# Mutating a minibinder against a bacterial toxin-antitoxin protein

The target is the cytotoxic translational repressor of a bacterial toxin-antitoxin stability system.

Target sequence: MNWTIKITNKAAKQVDKLPKSAKATLLLLLRDIERNGPSTSGSWKNYGKLKGMIGDKRHCHLMKGKPTYVCCWEVIDKQVKLIEVYYVGTHEKAPY

Starting minibinder: QLKKLFEDSDLSFEQFDKYIDKVLDIPDEWKKKHGKPMTKEAFIKAYKKIKSKGNDELAIVFKIYYQAYLENQ

A model of the two together, with the target as the first chain:
Amino acid sequence: MNWTIKITNKAAKQVDKLPKSAKATLLLLLRDIERNGPSTSGSWKNYGKLKGMIGDKRHCHLMKGKPTYVCCWEVIDKQVKLIEVYYVGTHEKAPY
Amino acid sequence: QLKKLFEDSDLSFEQFDKYIDKVLDIPDEWKKKHGKPMTKEAFIKAYKKIKSKGNDELAIVFKIYYQAYLENQ
Repeated sequence: MNWTIKITNKAAKQVDKLPKSAKATLLLLLRDIERNGPSTSGSWKNYGKLKGMIGDKRHCHLMKGKPTYVCCWEVIDKQVKLIEVYYVGTHEKAPY
Repeated sequence: QLKKLFEDSDLSFEQFDKYIDKVLDIPDEWKKKHGKPMTKEAFIKAYKKIKSKGNDELAIVFKIYYQAYLENQ
């Protein structure tokens, strides 16, 4: 019953630039989403839905600090359990 | 704290990847057994138990998850 996670080419390159600890947190987050879905775990409370955007877009903090890192994803289809990660980077440059 | 813990270890991402599911099993099985999300007190108890068994690599990965959980609360 796992969710499928796609990642855009841009976001994949952003992952390669993450500090080690932010990348570790991202791997845990994405695996938790695969196992438990994009919103229902309760484990990621700095998680939120991004209102006012086209599509079902969500975000979560990976690491607080200077800078703060975030991951943004879109729930593409709940029936086939598909999400797409489209941004991994600093909060300041996040597309929201 | 979280950043220093992982960066100070010799743990590679390959070794880290071995432990991700084991780490996520702990809160998932706790929630299944108790019908509610794992509490902070239960996280601390689980961490101490892992450390007492001498599995330092699992303990590092579990603490990363626990700290990420706290920071996202």

Every structure and outcome here comes from computation, and none has been measured in the laboratory.

## Step 1: F6L

We begin with F6L, and predicted binding is essentially unchanged. The phenylalanine, in the binder's N-terminal loop, rests against target K20 and A24. Leucine keeps these partners and adds target S21, which suggests that an aliphatic side chain can cover this patch about as well as a ring. The starting sequence remains our working design.

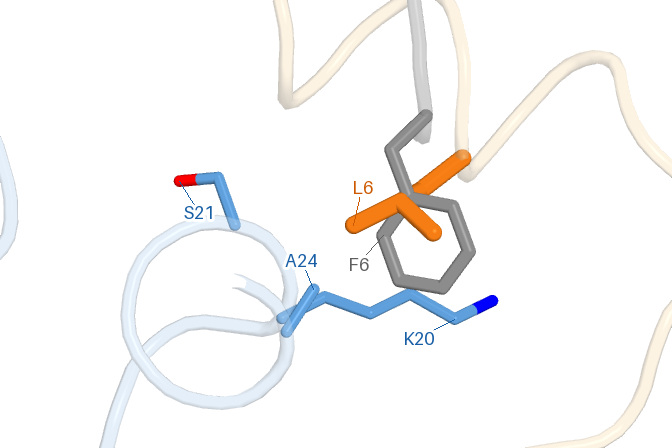
F6L beside target K20, S21 and A24, with the old side chain gray, the new one orange and target residues blue. In every panel, a dashed line is a polar contact in that particular model; the description keeps to bonds found in a majority of the models.

## Step 2: Y69Q

With Y69Q, predicted binding is improved. The tyrosine in the binder's third helix lies against target S43, whereas glutamine only grazes S43 and W44. Meanwhile, binder P37 meets target G42, and binder N72 gains a hydrogen bond to the backbone of target K45. Perhaps the slimmer side chain lets its neighbors settle against this target loop. Y69Q enters the working design.

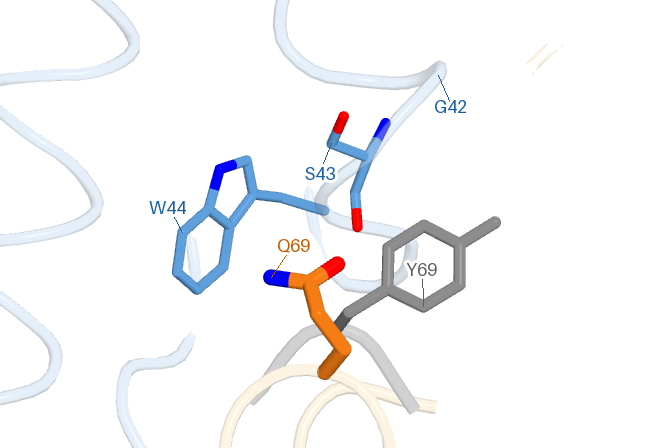
Y69Q with target G42, S43 and W44.

## Step 3: A68F

A68F gives a poorer predicted binder. In the working design, this third-helix alanine touches only target T25. Phenylalanine also reaches target W44, C60, H61 and L62, but binder N72 loses its contact with target W44 and its hydrogen bond to the K45 backbone. The ring may be gaining surface at its neighbor's expense, and we set it aside.

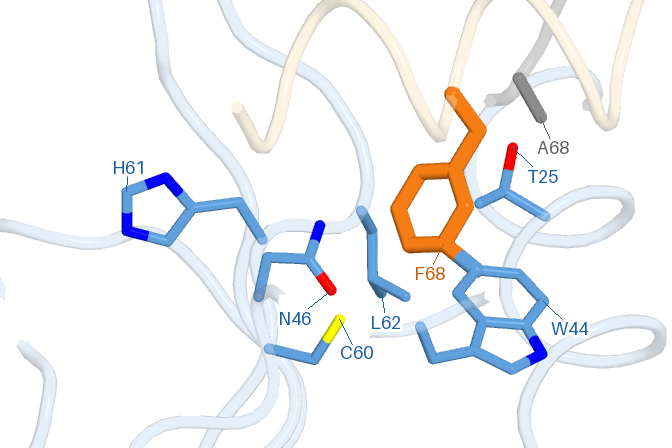
A68F among target T25, W44, N46, C60, H61 and L62.

## Step 4: K31F/A68F/E71M

The combination K31F/A68F/E71M ranks higher. Binder E71 touches only target K64, while methionine stretches along target H61, L62, M63 and K64, a largely nonpolar surface that plausibly suits it. Binder F68 adds target L29 and C60 to the alanine's contact with T25. In the first helix, binder F31 brushes target G42, where lysine has no lasting partner.

Since A68F alone ranks lower, its effect seems to depend on its company, though we cannot divide the credit. All three mutations join the working design.

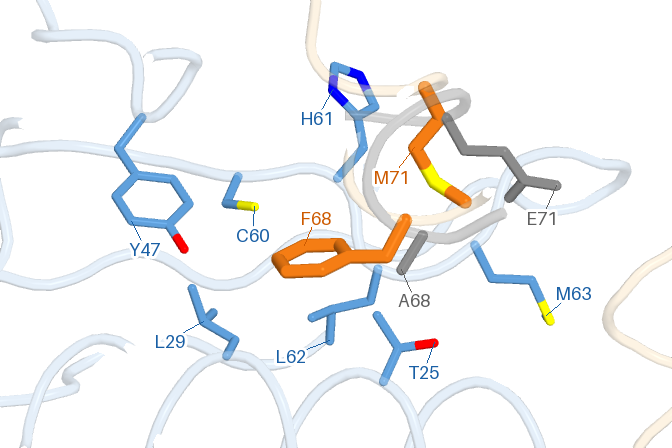
E71M and A68F, with the old binder laid onto the new pose, near target T25, L29, Y47 and C60 through M63.

## Step 5: F6N/F31L/Y66M

Predicted binding is sharply reduced by F6N/F31L/Y66M. Asparagine gives up the contacts of binder F6 with target K20 and A24, and leucine loses the light touch of F31 on target G42. Binder position 66 stays clear of the target either way. The pose moves, and binder F68 leaves target L29. Losing nonpolar cover at position 6 is a plausible cause, but it is not isolated. We keep the working design.

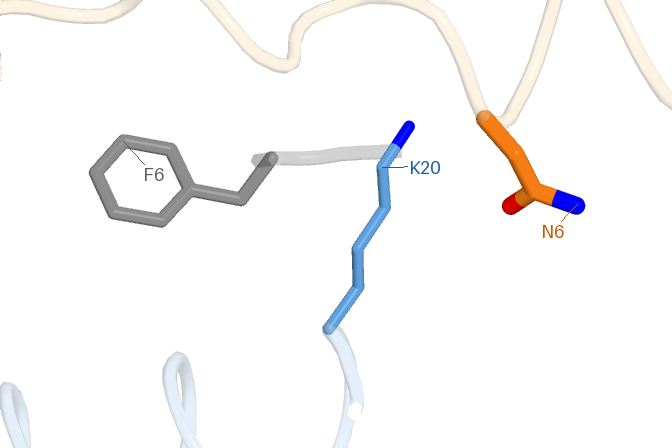
F6N near target K20, with the old binder laid onto the new pose.

## Step 6: F6M/I64V/Q69K

F6M/I64V/Q69K ranks lower than the working design. Each new side chain finds a partner: methionine covers target K20, S21 and A24, valine meets target L28, and lysine lies against target W44 as glutamine does. The losses come elsewhere, with binder M71 leaving target H61 and binder N72 leaving target C60. The end of the third helix may be seated less well, so these mutations are dropped.

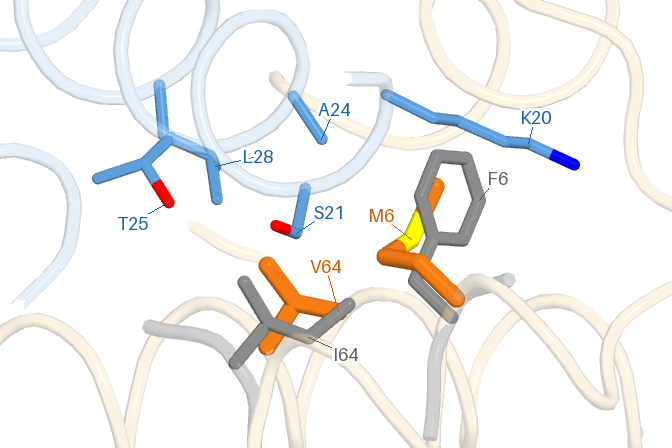
F6M and I64V with target K20, S21, A24, T25 and L28.

## Step 7: F6Q/Y66I/F68Q

F6Q/Y66I/F68Q makes a much poorer predicted binder. Like asparagine, glutamine at binder position 6 loses target K20 and A24. At position 68, it keeps target T25 but trades L29 and C60 for W44, while position 66 still has no stable contact. The binder shifts, and its F13 also lets go of target K20 and A24. Two polar amides are probably weak substitutes for two rings, and we keep none of this.

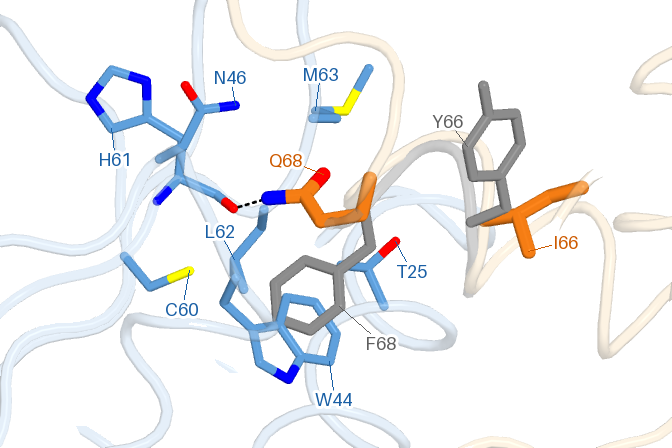
F68Q and Y66I with target T25, W44, N46 and C60 through M63.

## Step 8: P27A/F68I

For P27A/F68I, predicted binding is greatly reduced. The first-helix proline only skims target S43, and alanine loses even that. Isoleucine at binder position 68 meets target T25 and W44 but misses L29 and C60. Being hydrophobic may not suffice without the reach of a ring, although the proline change could also matter. The working design stands.

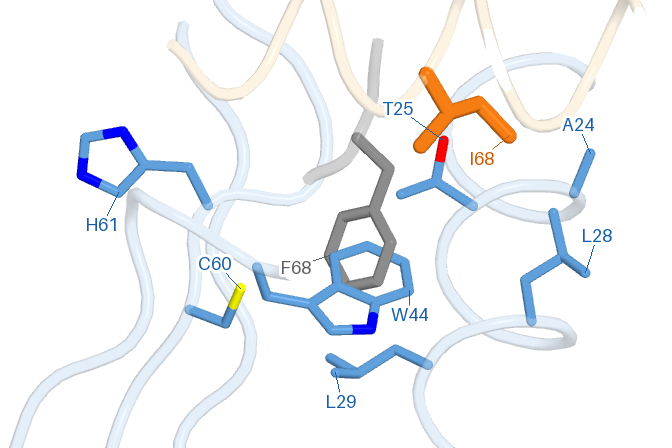
F68I among target A24, T25, L28, L29, W44, C60 and H61.

## Step 9: F16M

On its own, F16M ranks far lower. Binder F16, in the first helix, spans target A24, L27 and L28, a hydrophobic face of a target helix. Methionine holds only A24, and neighboring binder F13 loses target K20, K23 and A24. We can infer that the broad, rigid ring both covers this face and helps position its neighbor. F16 stays.

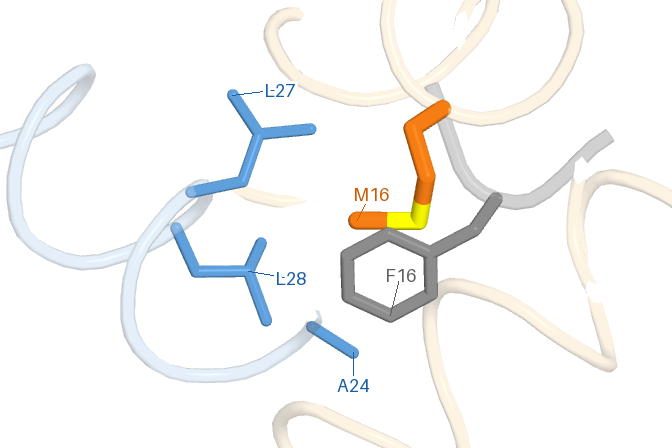
F16M facing target A24, L27 and L28.

## Step 10: F16Y/D21A/I64L

Predicted binding is severely reduced with F16Y/D21A/I64L, and no reliable complex emerges, so we can reason only from the old contacts. Tyrosine would bring a hydroxyl toward target A24, L27 and L28. Alanine cannot make the salt bridges of binder D21 with target R31 and R35. Binder I64 has only glancing contact with target T25 and L28. The first two changes look more suspect, and all three are discarded.

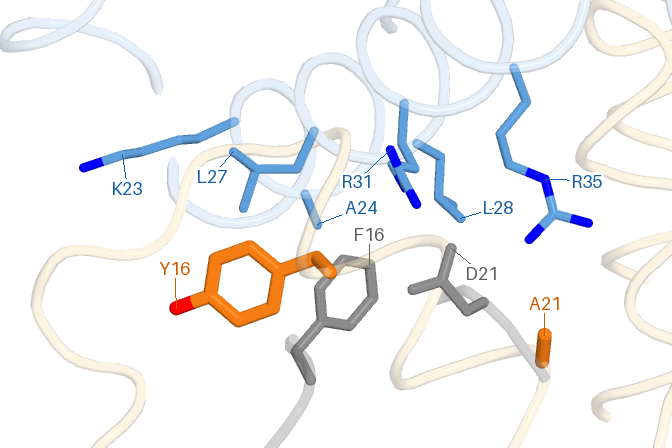
F16Y and D21A, laid onto the earlier design's pose, with target K23, A24, L27, L28, R31 and R35.

## Step 11: K3I/V23R/D28Q

K3I/V23R/D28Q ranks much lower, and its placement on the target is uncertain. In the working design, binder K3 touches target S21 and M63, V23 grazes target L28, and D28 forms a salt bridge with target R35. An arginine near a leucine and the loss of that acid could each be costly, but we have no dependable new contacts to judge by. Nothing is carried forward.

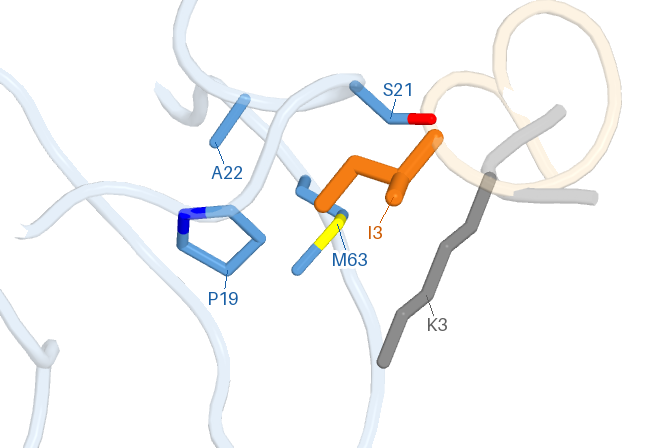
K3I, laid onto the earlier design's pose, near target P19, S21, A22 and M63.

## Step 12: F16M/D28Q/Q73L

F16M/D28Q/Q73L is a far poorer predicted binder. Methionine at binder position 16 reaches target A24 and L27 but not L28, and binder F6 loses target K20 and A24. Q28 hydrogen-bonds to target R35 and N36 but cannot form a salt bridge, and the terminal leucine merely brushes target K45. F16M alone already causes a large drop, and its companions do not rescue it. We leave all three behind.

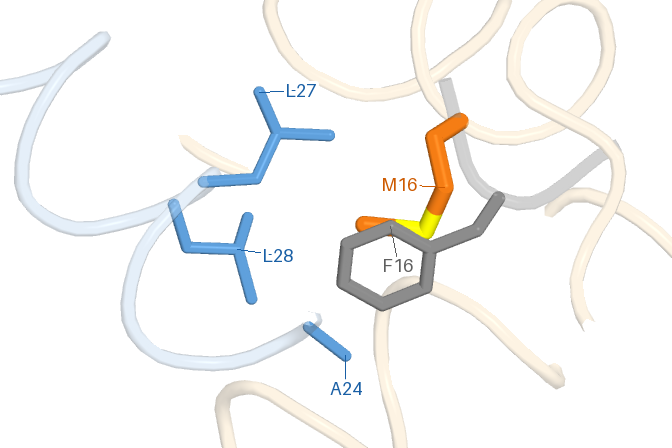
F16M with target A24, L27 and L28.

## Step 13: I20K/D21L

I20K/D21L reduces predicted binding drastically, leaving no trustworthy model of the complex. Binder I20 normally nestles against target L27, L28 and R31, and D21 pairs with target R31 and R35. The mutations put a positive charge by leucines and an arginine, then remove the acid that complements the arginines. Either mismatch could be responsible, and the working design keeps both original residues.

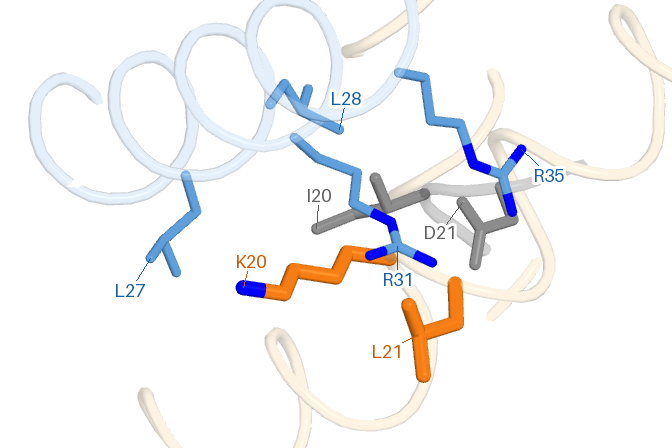
I20K and D21L with target L27, L28, R31 and R35.

## Step 14: K3E/L5V

K3E/L5V is a better predicted binder. In the N-terminal loop, binder K3 touches target S21 and M63, with a backbone hydrogen bond to S21, while glutamate has no persistent partner. Neither leucine nor valine at position 5 engages the target. Farther away, binder P37 gains target W44. The local contacts do not explain the improvement, though swapping a base for an acid may suit this lysine-rich target. Both mutations enter the working design.

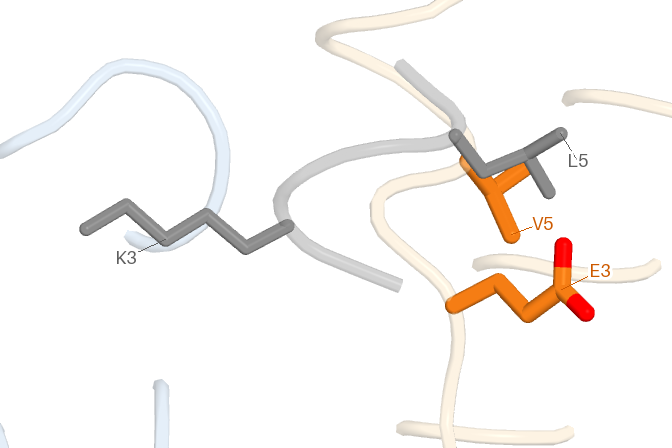
K3E and L5V, with the old binder laid onto the new pose and no target residue close enough to draw.

## Step 15: F16W/D25Q/M71H

With F16W/D25Q/M71H, the design ranks far lower and cannot be placed with confidence. Tryptophan may be too bulky for the site of binder F16 on target A24, L27 and L28. Glutamine removes the charge that binder D25 offers target R35, and histidine may follow target H61 through K64 less easily than flexible methionine. We cannot separate these possibilities, and the working design is retained.

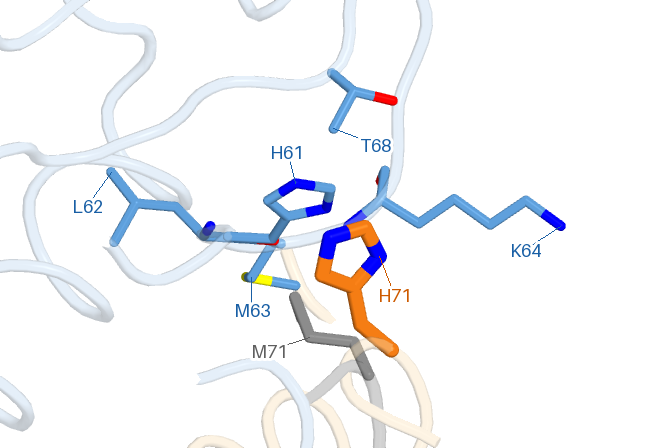
M71H with target H61, L62, M63, K64 and T68.

## Step 16: D28Q/Y65N

Predicted binding is reduced by D28Q/Y65N. Glutamine relieves the like-charge encounter between binder D28 and target D32, and it touches target G42. However, the salt bridge to target R35 becomes a hydrogen bond, and the bond to target N36 disappears. At binder position 65, asparagine still meets target L28 but offers less nonpolar surface than tyrosine. Either trade may cost something, and we adopt neither.

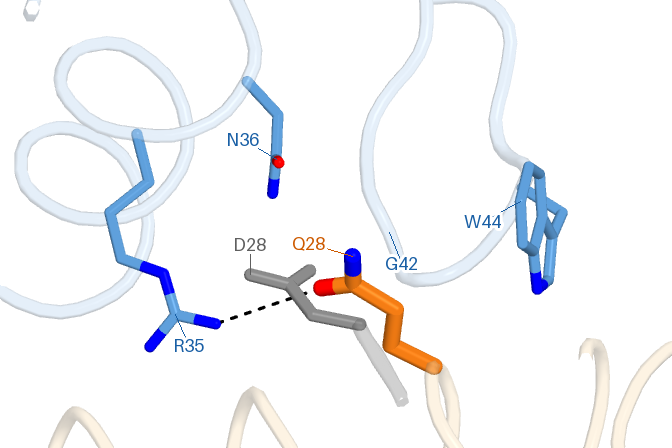
D28Q with target R35, N36, G42 and W44.

## Step 17: E7Q/D28S/K40Y

E7Q/D28S/K40Y yields a much poorer predicted binder. Binder E7 hydrogen-bonds to target S21, D28 engages target R35 and N36, and K40 in the second helix leans on target W44. None of the replacements holds a contact. The pose changes, and binder P37 and F43 also leave W44. The losses are too widespread to blame on one mutation, and the set is rejected.

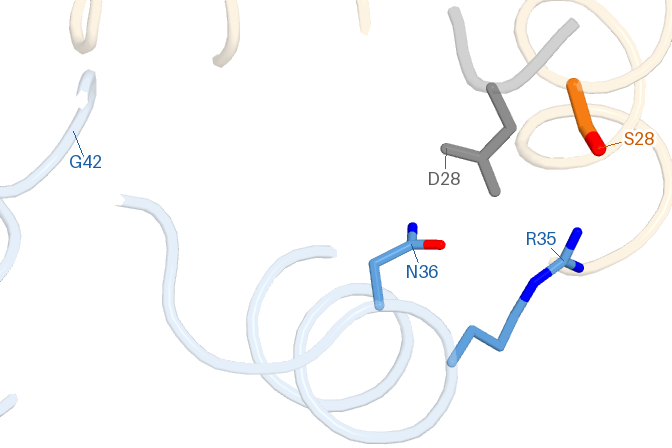
D28S near target R35, N36 and G42.

## Step 18: F16L/L24M/F68L

F16L/L24M/F68L ranks far below the working design. Leucine at binder position 16 loses target L28. At position 68, it keeps target T25 but exchanges L29, Y47 and C60 for L28 and W44. Methionine preserves the contacts of binder L24 with target R31, D32 and R35, and adds L28. The leucines seem the likelier problem, since neither reproduces the coverage of a ring. We keep the previous residues.

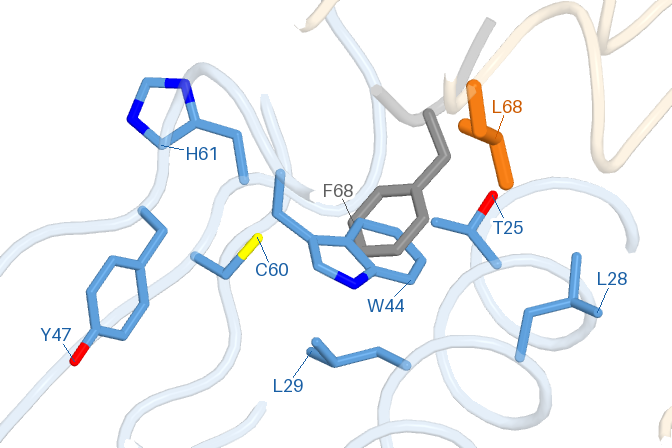
F68L among target T25, L28, L29, W44, Y47, C60 and H61.

## Step 19: F6M/I20A

Under F6M/I20A, predicted binding is strongly reduced. Methionine at binder position 6 again covers target K20, S21 and A24. Alanine at position 20 loses target L27 and scarcely reaches L28 and R31. A gap left by the isoleucine is the more evident explanation, although F6M is never tested alone. The pair is not kept.

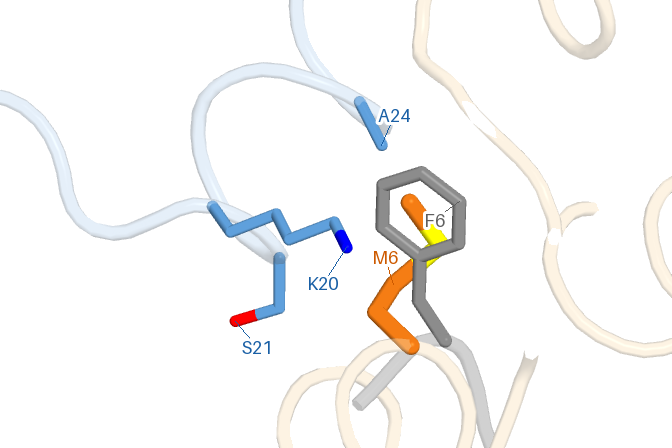
F6M with target K20, S21 and A24.

## The resulting design

The best design is the one from step 14, carrying K3E/L5V/K31F/A68F/Y69Q/E71M. It ranks far higher than the starting sequence, and its interface is modelled with confidence.

Final sequence: QLEKVFEDSDLSFEQFDKYIDKVLDIPDEWFKKHGKPMTKEAFIKAYKKIKSKGNDELAIVFKIYYQFQLMNQ

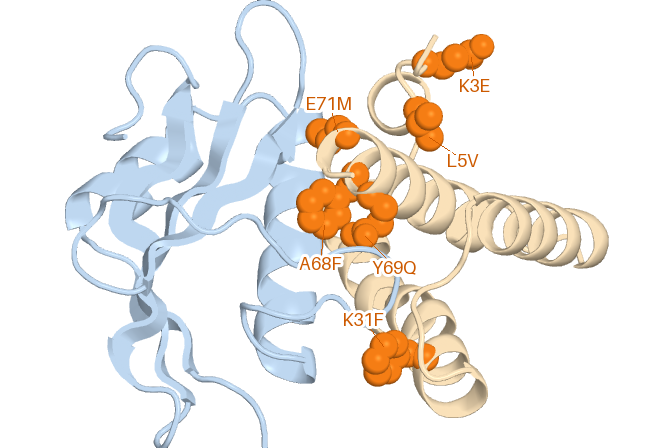
The whole final complex, with the target pale blue, the binder pale orange and side chains that differ from the start as orange spheres.

## What this target wants

The predictions favor substantial nonpolar side chains along the target helix bearing A24, L27 and L28, supplied by binder F6, F13, F16 and I20. The evidence is clearest for F16, where methionine alone is very costly. Position 6 accepts leucine, while designs with a polar amide there rank far lower.

Around target R31 and R35, the models favor acids at binder positions 21, 25 and 28, with L24 alongside. Every design that removes one of these acids ranks lower, though always with other mutations present.

In the third helix, the preferred arrangement has F68 reaching target L29, Y47 and C60, together with M71 along target H61 through K64. Glutamine is favored over tyrosine at binder position 69, beside target W44.

The predictions argue against shrinking or charging the hydrophobic anchors, neutralizing the acids that face the arginines, and adding bulk at position 68 without considering its neighbors.